Changing a minibinder against a Bacillales MBL fold metallo-hydrolase

The target is an MBL fold metallo-hydrolase from Bacillales, or possibly one domain of it: MNMNLPPVAETVPECKLTIMNAGFCIIKKSHLLKGADPSDISVPSLFFLIKHPVHGNILFDTGYSTRYFEATKNFPFSLMNKITPVKITEKENAISQLLEKNITSKQIQTVILSHLHADHVGGISDFNYSTIYVSKKEWRYCQQPKLKLLFKGYLKQLFKNINLSSLKQLDFEESGCSYGPFFNTIDLFKDNSIILVPLPGHSIGQCGLLLNISNKERYFLIADSVYVKANYQKNKGGSLLSRIAHYNRKQYESNFPMLKQLEMDNPDLMIIPSHDPNLYSQFISK

The starting binder is: MTKKEKKEKLKKLFKKVKKLFLEFLEELEKEVKDKEDKKELKQFYKVVMKEIKKDVNYNLKKLK

All structures and effects on binding described here are computer predictions, not laboratory measurements.

What happens when the starting binder takes F14K and F24E together? Its F14 has no lasting contact with the target, while F24 rests against target F151, K152 and I244. Predicted affinity rises, and this design becomes the incumbent, the best so far. E24 still lies against F151 and forms a salt bridge with K152, K14 grazes target F75, and binder L28 now reaches I244. Pairing an acid with the lysine probably helps, though this step cannot divide the credit between the changes.

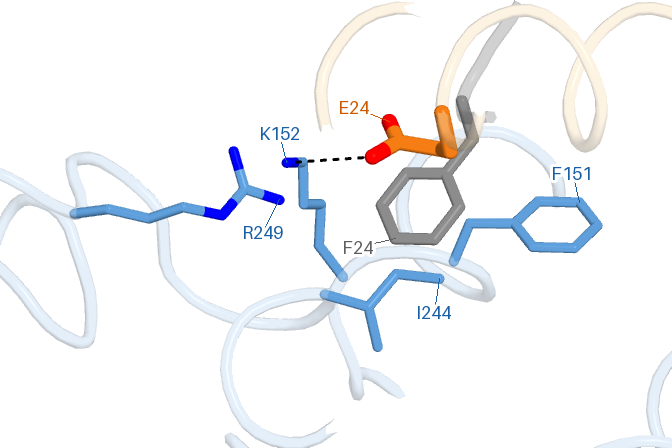
F24E beside target F151, K152, I244 and R249, with the old side chain gray, the new one orange and target residues blue. Each close-up shows one of several predicted models, with close polar atoms joined by dashes; some don't hold up in repeat predictions, and the text doesn't count them.

What does L10A do, given that binder L10 only brushes target F75? Predicted affinity is about the same, and the incumbent stays. A10 makes no regular contact, and binder E51 takes over from I52 against target L79. The leucine seems too peripheral to contribute much.

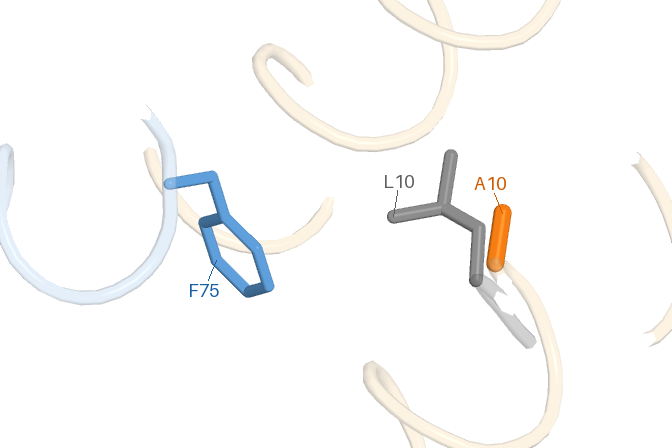
L10A near target F75.

How does E31Q fare, where binder E31 forms salt bridges with target R243 and R249? The change is predicted to diminish binding and is dropped. Q31 still lies along R249 and hydrogen-bonds to it, but the salt bridges are gone. Since glutamine is nearly the size of glutamate, the likely loss is the negative charge facing these arginines.

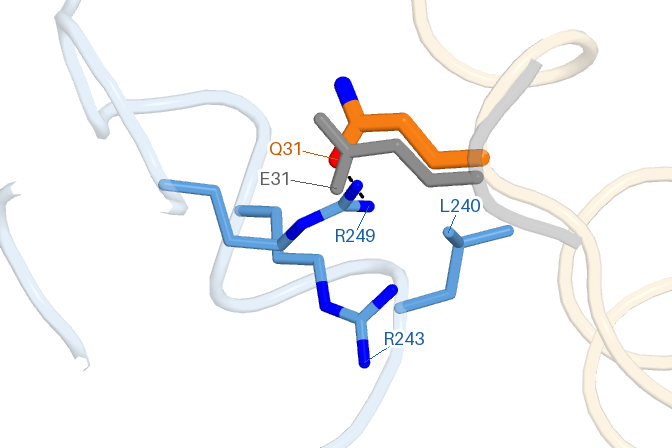
E31Q with target L240, R243 and R249.

What follows from K14P, E36D and E51K? In the binder, K14 skims target F75, E36 skims K34 and G35, and E51 forms a salt bridge with K82. Predicted affinity falls sharply, and the changes are discarded. With no reliable binding pose, there are no new contacts to read. Proline may disrupt the first helix, and K51 may repel K82, but neither is tested alone.

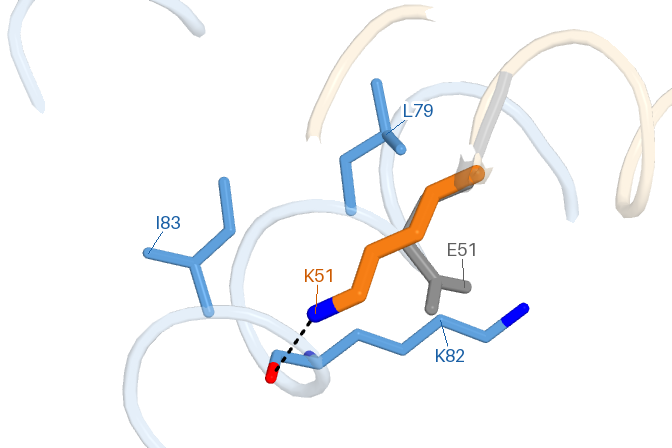
E51K with target L79, K82 and I83.

What is the effect of L13W, L28Y and E40M? Binder L13 sits against target F75 and L147, and L28 against L240, R243 and I244. Binder E40 hydrogen-bonds to target S239 and to the backbone of L240 and L241. The set is predicted to diminish binding greatly, so the incumbent stands. The binder cannot be placed with confidence. Large aromatic rings might crowd the leucine sites, and methionine cannot reproduce the glutamate's hydrogen bonds, but the share of each is unknown.

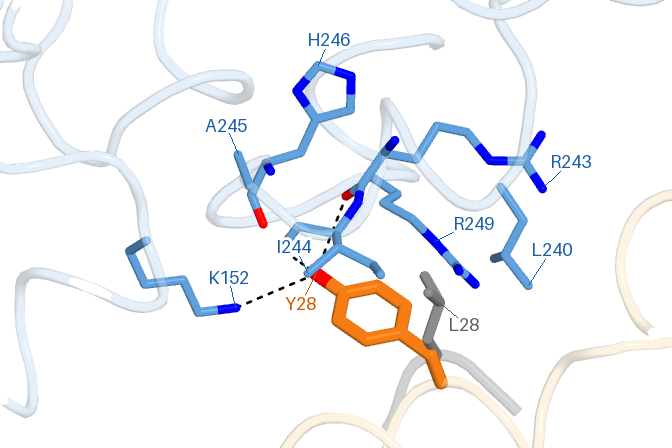
L28Y among target residues including L240, R243, I244 and R249.

Where do L20G, F21Y and E31D lead? Binder L20 contacts target L147 and F151, F21 also meets F151, and E31 pairs with R243 and R249. Predicted affinity falls a long way, and none of the changes is kept. G20 hardly reaches F151, Y21 remains against it, and D31 bridges only to R249. Binder V32 gains contact with target L240, but V17 leaves F151 and E40 loses its hydrogen bonds to the target backbone. Plausible causes include glycine removing a hydrophobic side chain and loosening the helix, and aspartate being too short to serve both arginines.

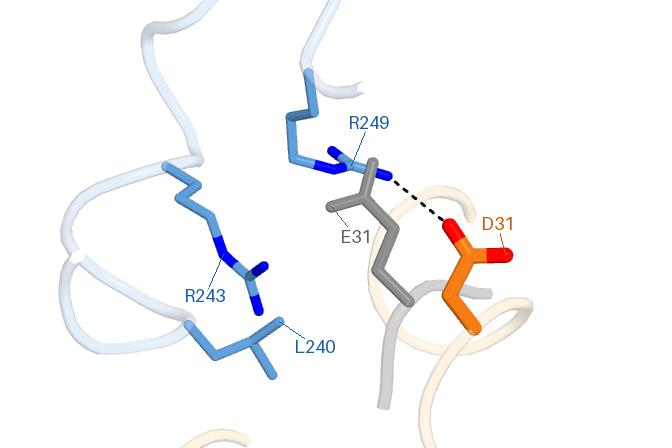
E31D with target L240, R243 and R249.

What comes of V17A, L28V and E29F? Binder V17 nestles against target F75, P76 and F151, L28 meets L240, R243 and I244, and E29 has no consistent target contact. Predicted affinity falls steeply, and the set is abandoned. No dependable pose emerges. Shrinking the side chains at 17 and 28 could leave gaps against hydrophobic parts of the target, although the new phenylalanine cannot be ruled out as a cause.

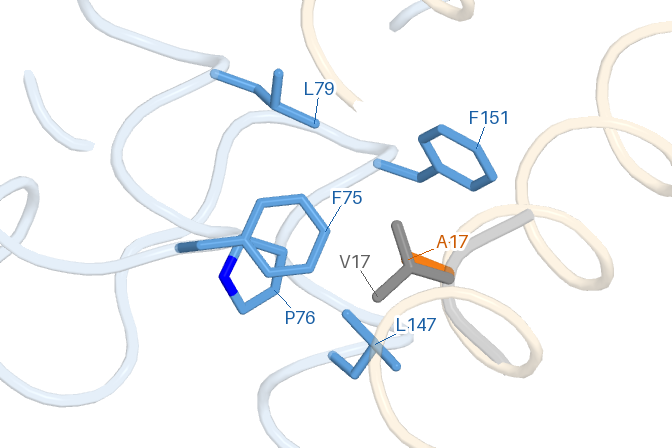
V17A with target F75, P76, L79, L147 and F151.

Does N59Q make a difference, when binder N59 is just within reach of target F75? Predicted affinity holds roughly level, and the incumbent is retained. Q59 has no persistent contact, and the distant salt bridge from binder E31 to target R249 drops out. Neither amide appears to offer the phenylalanine ring much.

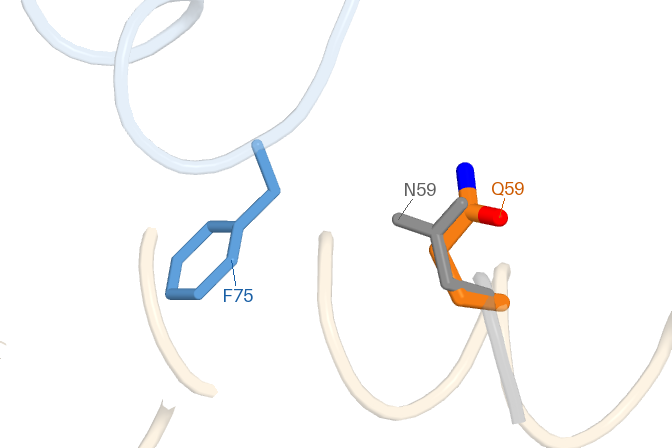
N59Q near target F75.

How does the binder respond to L13I, F21M and D37V? Its L13 touches target F75 and L147, F21 touches F151, and D37 lies against L240 while forming a salt bridge with K34. Together the changes are predicted to diminish binding severely and are not adopted. The pose is too uncertain to show contacts. Valine cannot pair with K34, and the other changes reshape hydrophobic side chains, so any or all could be responsible.

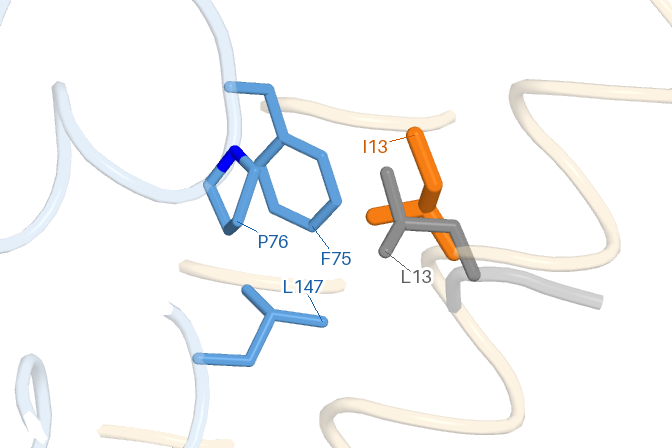
L13I with target F75, P76 and L147.

What does L20F bring to the spot where binder L20 meets target L147 and F151? Predicted affinity falls, so leucine stays. F20 keeps those neighbors and also reaches target K148, so the contacts alone do not explain the decline. The rigid ring may fit less comfortably than leucine, and touching more of the target need not mean fitting it better.

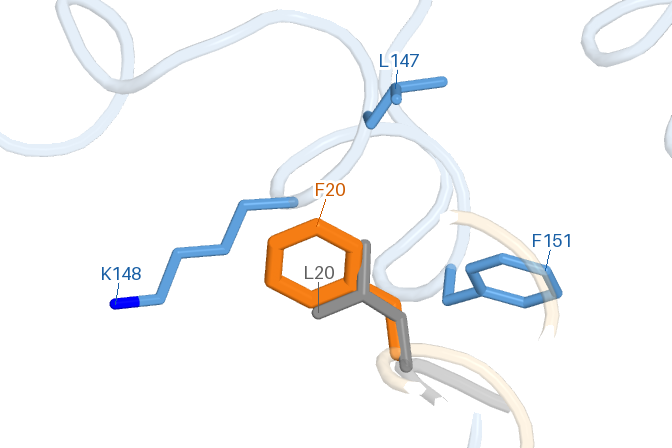
L20F with target L147, K148 and F151.

What about D55E, where binder D55 leans on target F75 and hydrogen-bonds to S78? The change is predicted to boost binding, and the design becomes the new incumbent. E55 stays against F75 but shows no hydrogen bond to S78 here, so the contacts do not account for the gain. Glutamate suits a helix better than aspartate and reaches farther, and either property might help.

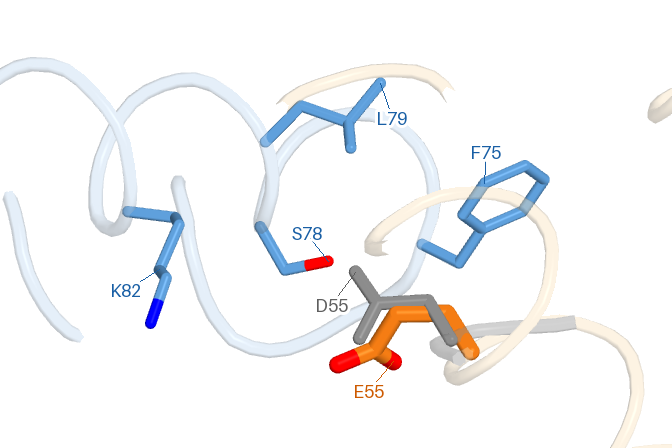
D55E with target F75, S78, L79 and K82.

What results from E31N, E36L and F44D? Binder E31 pairs with target R243 and R249, E36 lightly contacts K34 and G35, and F44 sits against I83, L241 and I244. Predicted affinity falls drastically, leaving the incumbent in place. No trustworthy pose is found. Putting a charge in that hydrophobic patch is probably costly, and asparagine removes the charge that the earlier E31Q suggests is useful, but the effects cannot be separated.

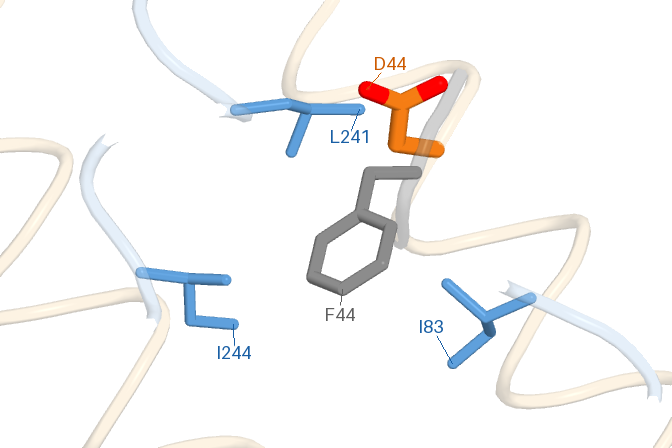
F44D, overlaid on the incumbent's pose, with target I83, L241 and I244.

What does E51M do, now that the incumbent's E51 makes only glancing contact with target L79 and K82? Predicted affinity is essentially unchanged, and the change is not carried forward. M51 settles against target K82 and I83. The added hydrophobic contact may simply offset the loss of an acid near the lysine.

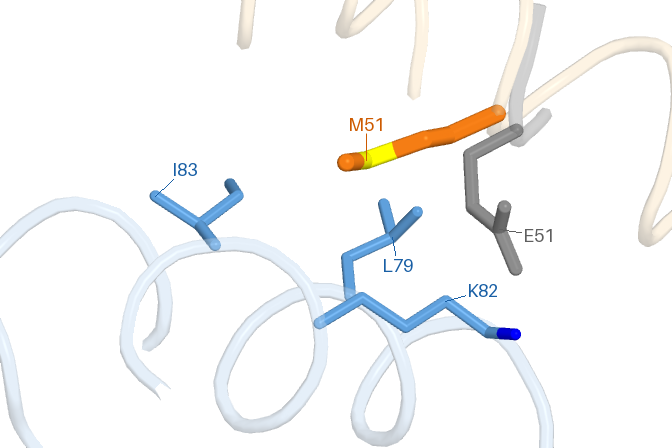
E51M with target L79, K82 and I83.

And what if V32A, E51M and N59I are made together? Binder V32 is marginally in touch with target L240, E51 with L79 and K82, and N59 with F75. Predicted affinity rises, and all three changes enter the incumbent. A32 still only grazes L240, M51 again meets K82 and I83, and I59 now rests on F75, while binder E40 loses its hydrogen bond to the L240 backbone. Because E51M alone is neutral, the gain seems to need at least one of the other changes. Isoleucine against the aromatic ring is an attractive explanation, though it is not isolated.

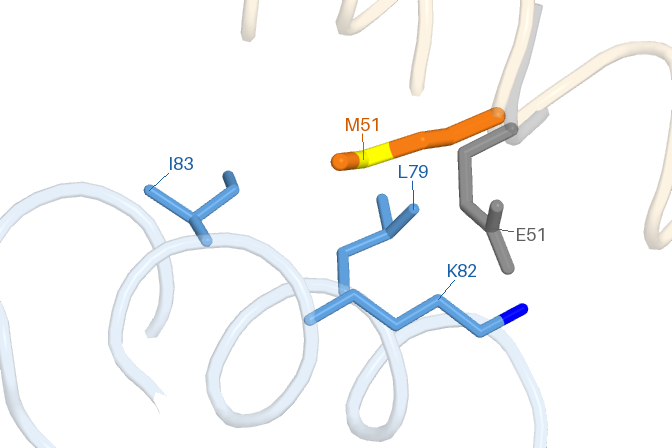
E51M, made alongside V32A and N59I, with target L79, K82 and I83.

How do K14Y, V17S and I52M play out? Binder K14 brushes target F75, V17 contacts F75, P76 and F151, and I52 contacts F75 and L79. Predicted affinity stays about where it is, so the incumbent remains. Y14 also just brushes F75, and S17 keeps only F151, while M52 adds F151 to the isoleucine's partners. Elsewhere, binder L28 gains target L241, M51 loses I83 and I59 loses F75. The longer methionine may compensate for the smaller serine, with gains and losses roughly cancelling.

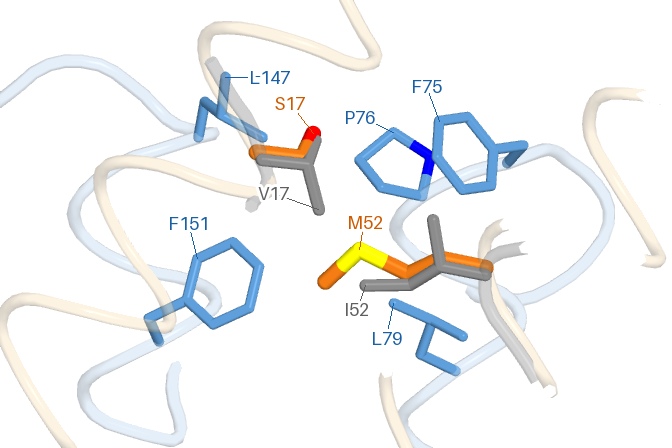
V17S and I52M with target F75, P76, L79, L147 and F151.

The best design overall carries F14K, F24E, V32A, E51M, D55E and N59I. It has a confidently modelled interface and far higher predicted affinity than the starting binder. Its sequence is: MTKKEKKEKLKKLKKKVKKLFLEELEELEKEAKDKEDKKELKQFYKVVMKMIKKEVNYILKKLK

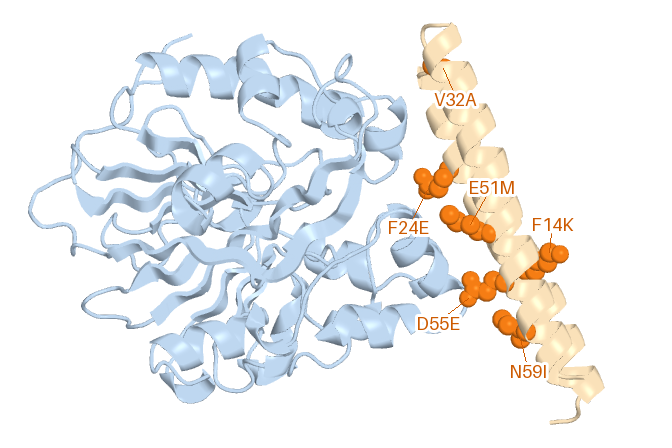
The final complex, with the target pale blue, the binder pale orange and side chains that differ from the start shown as orange spheres.

For this target, the predictions favor hydrophobic side chains along both binder helices. Binder L13, V17, I52, V56 and I59 surround target F75, while V17, L20 and F21 cover F151. Binder L28, L41, F44, V48 and M51 meet the surface formed by target I83, L240, L241 and I244. Leucine does better than phenylalanine at 20, but most of these positions are changed only in groups or not at all, so their individual needs are less certain.

The predictions also favor acids facing the target's basic residues. In the final model, binder E24 pairs with target K152, E31 with R243 and R249, and D34 and D37 with K34, while E55 pairs with K82 and hydrogen-bonds to S78. Single changes support glutamate over glutamine at 31 and over aspartate at 55, and show some freedom at 10 and 51. The things to avoid are removing the charge at 31 and putting a ring at 20. On the weaker evidence of grouped changes, the predictions also disfavor proline or glycine within the first helix, resizing L28, lysine opposite target K82, and an acid in place of F44.